Tuning a nanobody against a bacterial DUF5615 protein

A tyrosine sits on a helix of this bacterial DUF5615 domain-containing protein, beside a strand rich in valine, leucine and isoleucine. That helix and strand form the site for a 126-residue nanobody. All structures and outcomes here are model predictions, so experiments might tell a different story.

Target: MKFLIDAQLPVRLANFLRSLNYDTIHTRDLPEQNATSDIEINAISIQQNRILITKDYDFVNSFVTVQQPYKLLLITTGNISNSELEKLFASNFPYIVELFQQHSYIEMSREVLIVHQ

Starting nanobody: EVQLVESGGGLVQPGGSLRLSCAASGRVSISTISAWYRQAPGKGRELVAGIILLSDIEYADSVKGRFTISRDNAKNTLYLQMNSLRPEDTAVYYCAADNRLWIDGNNFDPEYMEYWGQGTLVTVSS

In silico complex, binder last:
């Protein structure tokens, strides 16, 4: 299971997922870094079968309308420390991985995991 | 519109068996969290059996070893096999499901379940 993390989320989240043995790319790892377009992010997600992790609702619109990215984890925690974000991921990642076996669009807030599709 | 429909209730003698079914439709899925609850007259709804995701199954102590919860994801259908039925199992049985998992809550608390069927009556009497 492979991941792509958008620039709005911290690079240390990518390092955390790698420490759990998941193949993870952050947009800072790409040639255009923070200037990487949504079109390019969606293309990498589809070509490499990477679940996109993002706070950006624009990817929800493209997922619903044209099925891009490959799969979507939307983060709706609001303003959250890196430490608290890592705790949320650590506590819920087994469920998130299991959900993505059968689902393609999941949302995570501070309080709830929501299966959209 | 009703998105969960229970069936299979009825009158049965003590020691008998029934199999309940709950067909989910529309945007409702039984694959995230789904459960059977029951409500006897004058009592609150209580959990009978529930499943979170693939393998996290919970049973009420009063039904362990007699009831088996299962599901068919392809048919989007939840089941309850009830064996060795007793008069105290008499209740309206409700199917419930949700597309949410609460991070720090009791996910089988009835207040956390969004979708409910209309119920099917099970009567265990001689």

Numbering runs sequentially along each chain and follows no antibody scheme. The nanobody's CDR3 loop lies along the strand, making backbone hydrogen bonds with target Glu111, Leu113 and Val115. CDR2 meets the helix around target Tyr95, and CDR1 reaches target His103 and Val115. Each candidate is made from the running best, initially this design, and compared with it.

Binder Arg100, in CDR3, rests against target Val112 and Ile114. Does R100Y compromise binding?

Result: Yes, predicted binding is compromised, and arginine stays. Tyrosine reaches the same two residues, but binder Leu101 loses contact with target Tyr95, and binder Trp102 with target Glu111. The rigid ring may shift the neighboring stretch of loop.

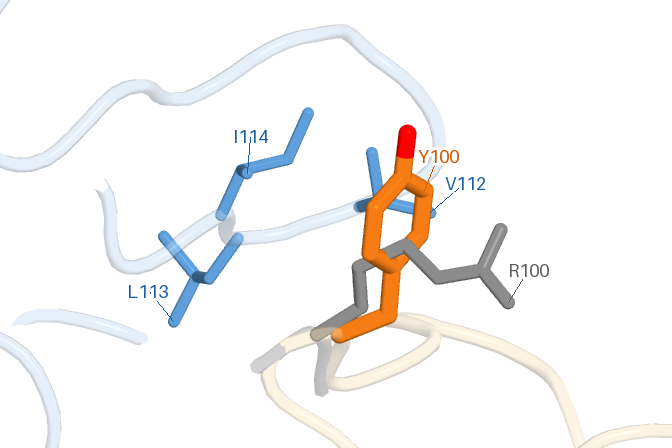
R100Y beside target Val112, Leu113 and Ile114, with the old side chain gray, the new one orange and target residues blue. Each close-up shows one of several predicted models, with close polar atoms joined by dashes; the text goes by what most predictions agree on, which may be fewer bonds.

R100L puts a branched hydrocarbon where that arginine meets target Val112 and Ile114. Is this candidate a stronger binder?

Result: No, it is predicted to be weaker and is dropped. Leucine keeps both partners, so the contacts don't explain the loss. Arginine's length or charge may matter, even beside hydrophobic neighbors.

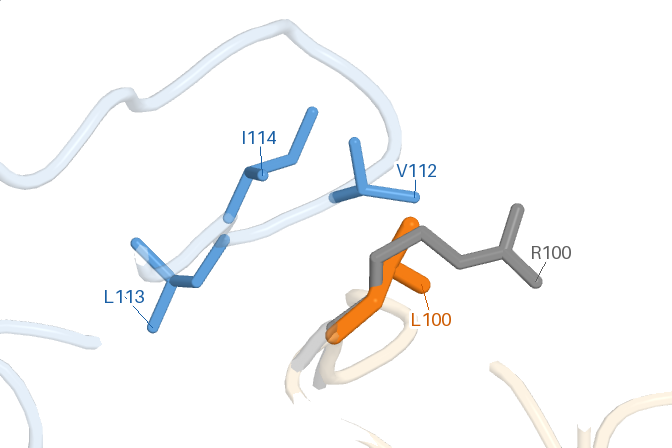
R100L with target Val112, Leu113 and Ile114.

Binder Ile103, in CDR3, touches target Leu88, Asn92, Glu111 and Val112, and shares a backbone hydrogen bond with Glu111. Does I103L give the target a stronger partner than the running best?

Result: No, the model predicts an equivalent one, so isoleucine remains. Leucine trades target Leu88 for Leu113 and keeps the rest, apparently an even exchange between similar side chains.

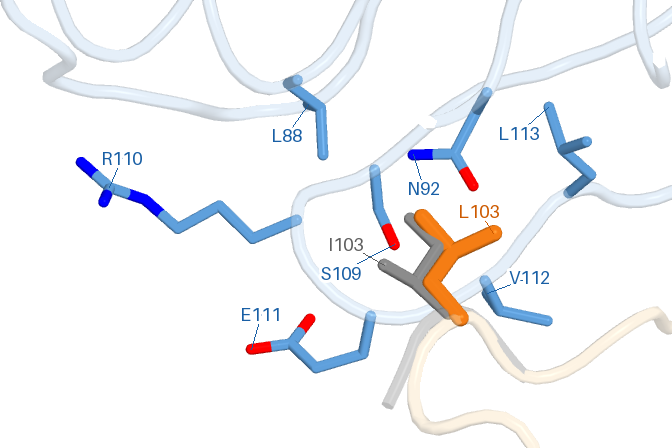
I103L among target Leu88, Asn92, Glu111, Val112 and Leu113.

In CDR2, binder Leu54 leans on target Glu98 and hydrogen-bonds to it through its own backbone. What happens to affinity when L54V is introduced?

Result: Computed affinity holds steady, and the running best is unchanged. Valine preserves both interactions, suggesting that leucine's extra carbon adds little here.

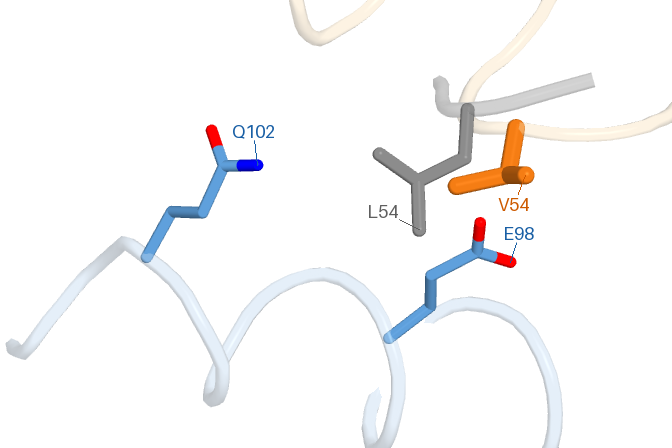
L54V near target Glu98 and Gln102.

Binder Asp56, also in CDR2, forms a hydrogen bond with target Tyr95. Does D56M reduce binding?

Result: Yes, it sharply reduces predicted binding, and aspartate stays. The model cannot place this candidate reliably, so its contacts are unknown. A long, nonpolar methionine may be a poor substitute for a short polar group beside the tyrosine's hydroxyl.

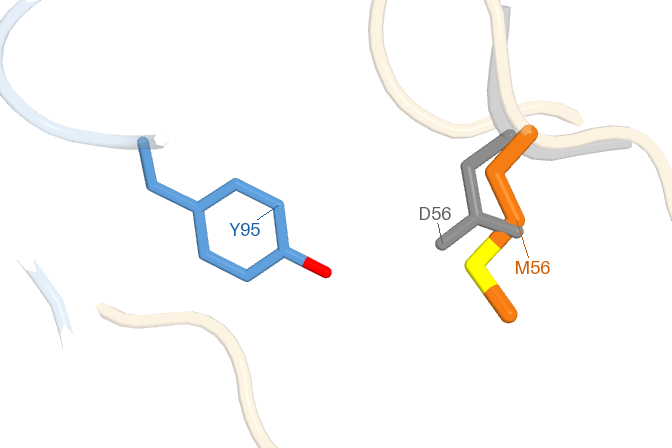
D56M laid onto the earlier design's pose, with target Tyr95.

In CDR1, binder Thr32 touches target Val115, while binder Ser34 has no consistent target contact. In CDR3, binder Asn99 bonds to the backbone of Val115 through both its backbone and its side chain. Do T32V, S34A and N99L together compromise binding?

Result: They don't; they strengthen predicted binding, and this candidate becomes the running best. Binder Val32 now touches target Leu99 as well as Val115, and binder Ala34 still has no regular partner on the target. The binder's own Leu99 keeps the backbone pairing but gives up the side-chain bond. Replacing threonine's hydroxyl with a methyl plausibly suits this hydrophobic patch, though no single substitution can take the credit.

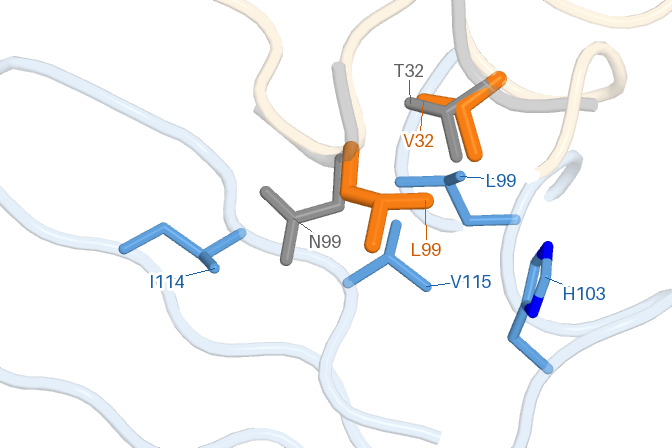
T32V and N99L with target Leu99, His103, Ile114 and Val115.

Binder Arg100 still lies across target Val112 and Ile114. Is the R100S candidate a stronger binder?

Result: No, it is modelled as weaker and is set aside. Serine only grazes target Val112, Leu113 and Ile114, and is probably too short to cover the strand as arginine does.

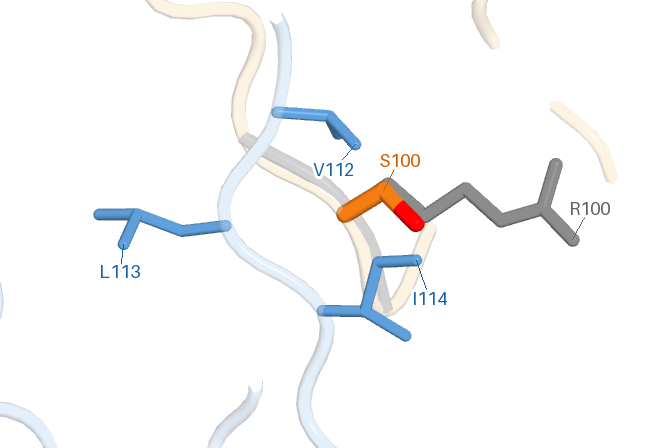
R100S next to target Val112, Leu113 and Ile114.

Along CDR3, binder Arg100 covers target Val112 and Ile114, binder Leu101 touches target Tyr95 and pairs with the backbone of Leu113, and binder Trp102 meets target Glu111 and Val112. Do R100N, L101V and W102Y give the target a stronger partner?

Result: No, a far weaker one is predicted, and none is kept. Binder Asn100 loses target Ile114, and binder Tyr102 loses target Glu111. Binder Val101 retains its interactions and also nestles against target Leu113. Three smaller side chains may cover the strand less well, but their effects cannot be separated.

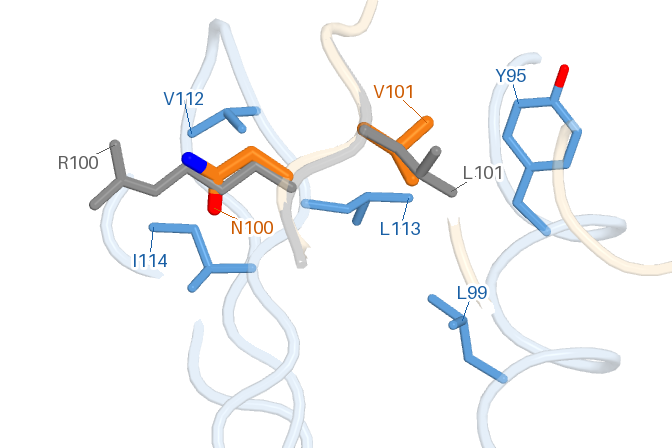
L101V and R100N with target Tyr95, Leu99, Val112, Leu113 and Ile114.

Binder Val32 sits against target Leu99 and Val115, binder Leu54 touches target Glu98, and binder Asp104, in CDR3, has no lasting target contact. What happens to affinity with V32L, L54F and D104L?

Result: Predicted affinity falls steeply, and the running best stands. Binder Leu32 and Phe54 keep the same partners, while binder Leu104 just brushes target Glu111. These contacts don't account for the drop. Added bulk or the lost charge could be responsible.

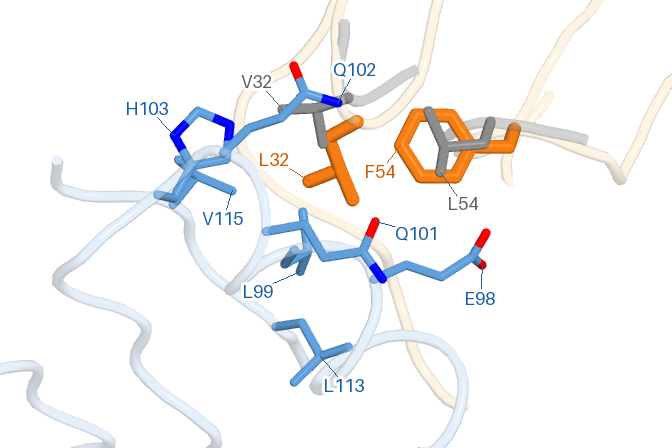
V32L and L54F with target Glu98, Leu99, Gln102, His103 and Val115.

V32Q places an amide where the binder's valine meets target Leu99 and Val115. Does it reduce binding?

Result: Yes, modelled binding is greatly reduced, so valine stays. No dependable bound arrangement emerges. Glutamine is probably too long or too polar for this hydrophobic spot, since burying an amide without hydrogen-bond partners is costly.

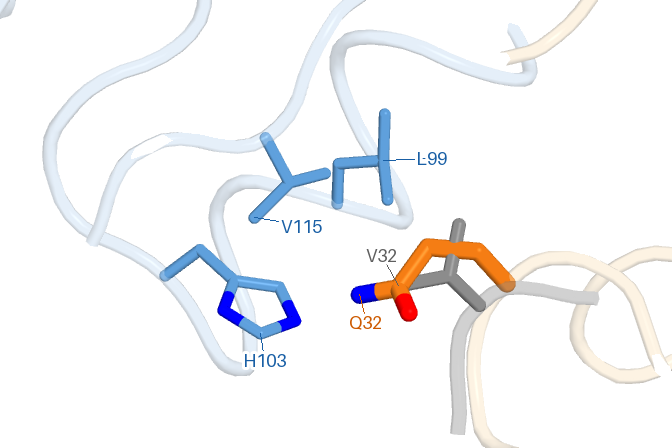
V32Q beside target Leu99, His103 and Val115.

Binder Leu53, in CDR2, presses against the target helix at Tyr95, Glu98 and Leu99. Does L53V compromise binding?

Result: It doesn't; predicted binding strengthens, and L53V joins T32V, S34A and N99L in the running best. Valine keeps all three partners. Meanwhile, binder Leu54 gains target Pro94 and Tyr95, and Asn73 in the binder's framework reaches target Gln102. The shorter side chain seems to let its neighbors settle closer to the helix, so a substitution's benefit may appear at other positions.

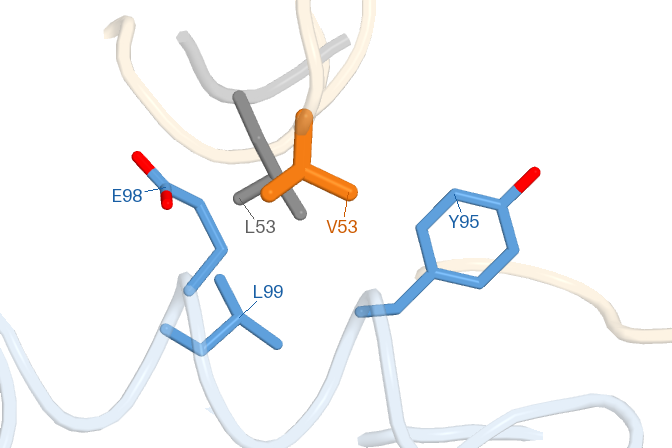
L53V against target Tyr95, Glu98 and Leu99.

Binder Arg27, in CDR1, hydrogen-bonds to the backbone of target His116. Binder Leu99 and Leu101 pair with the backbones of target Val115 and Leu113 respectively, and Leu101 also rests on target Tyr95 and Leu113. Is the candidate with R27K, L99F and L101P a stronger binder?

Result: No, it is predicted to be far weaker and is discarded. Its placement is too uncertain to read contacts from. Proline lacks a backbone NH and could disrupt the strand pairing, although the other substitutions may share the blame.

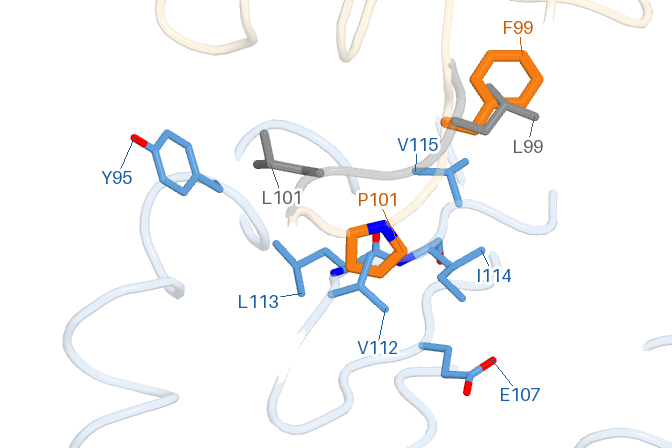
L101P and L99F laid onto the earlier design's pose, with target Tyr95, Leu113 and Val115.

L101W changes only the binder leucine that touches target Tyr95 and Leu113 and bonds to the latter's backbone. Does it give the target a stronger partner?

Result: No, the computed partner is much weaker, and leucine remains. Tryptophan keeps the same neighbors and the backbone bond, so the contacts alone offer no explanation. Its double ring may be too bulky for the space between helix and strand.

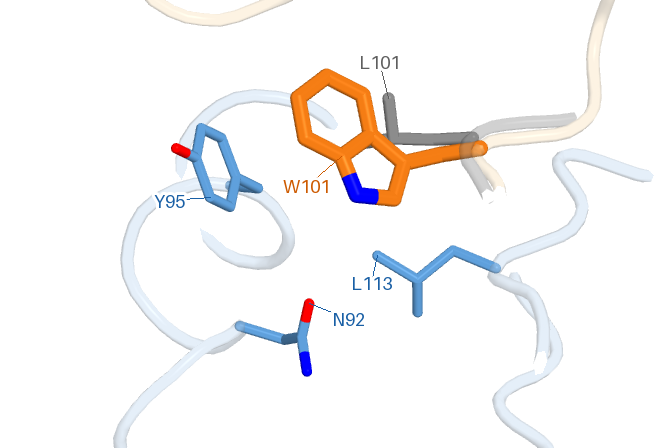
L101W with target Asn92, Tyr95 and Leu113.

In the current running best, binder Ile103 touches target Asn92, Glu111 and Val112, with its backbone bond to Glu111 intact. What happens to affinity when I103L is introduced in this setting?

Result: Predicted affinity holds steady again, and isoleucine is retained. Leucine preserves those interactions and adds target Leu113. The position seems to accept either isomer, and an extra contact need not bring a gain.

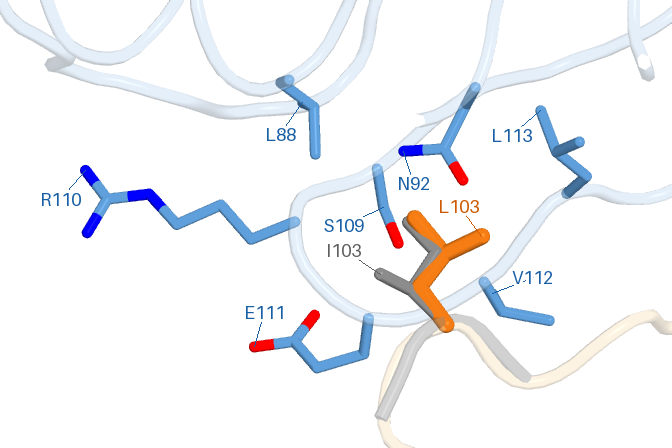
I103L with target Asn92, Glu111, Val112 and Leu113.

D56N puts a neutral amide in place of the binder aspartate that hydrogen-bonds to target Tyr95. Does it reduce binding?

Result: No, modelled binding holds, and the running best keeps aspartate. Asparagine makes only glancing contact with Tyr95, so neither the charge nor a steady hydrogen bond appears essential. Taken with the methionine candidate, this suggests that small size or polarity matters more.

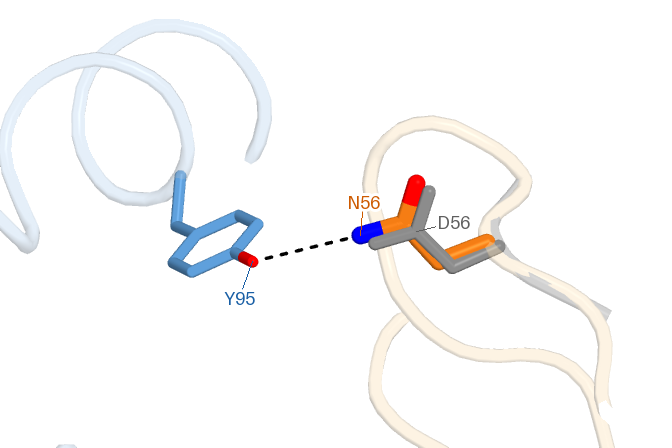
D56N beside target Tyr95.

The best design overall carries T32V, S34A, L53V and N99L. It is predicted to bind far better than the start, and the model is confident in its interface.

Final nanobody: EVQLVESGGGLVQPGGSLRLSCAASGRVSISVIAAWYRQAPGKGRELVAGIIVLSDIEYADSVKGRFTISRDNAKNTLYLQMNSLRPEDTAVYYCAADLRLWIDGNNFDPEYMEYWGQGTLVTVSS

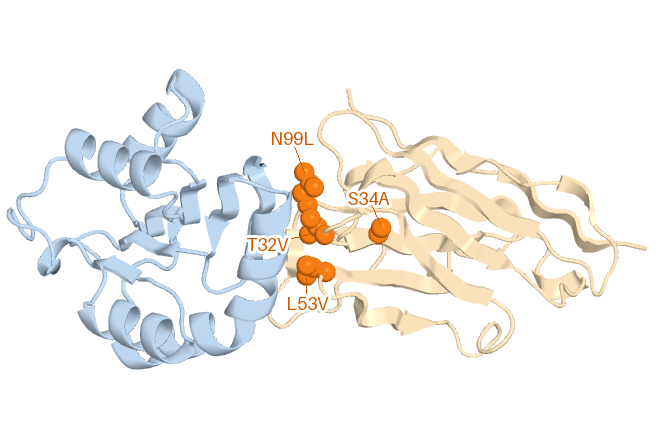
The final complex, with the target pale blue, the binder pale orange and side chains that differ from the start as orange spheres.

Along the target's strand, the predictions favor backbone pairing from binder positions 99, 101 and 103 to target Val115, Leu113 and Glu111. On that scaffold they favor arginine at 100 over target Val112 and Ile114, a medium-sized leucine at 101 beside target Tyr95, and either isoleucine or leucine at 103. Binder Trp102 also covers the strand, though it is never varied alone.

Toward the helix, they favor compact hydrophobic side chains on the binder: valine at 32 against target Leu99 and Val115, valine at 53 against target Tyr95, Glu98 and Leu99, and leucine at 54, where valine does as well in the starting design. Binder position 56 suits a short polar residue.

They disfavor tyrosine, leucine or serine at binder position 100, tryptophan at 101, glutamine at 32 and methionine at 56. Proline within the paired stretch is also suspect, although it appears only alongside other substitutions.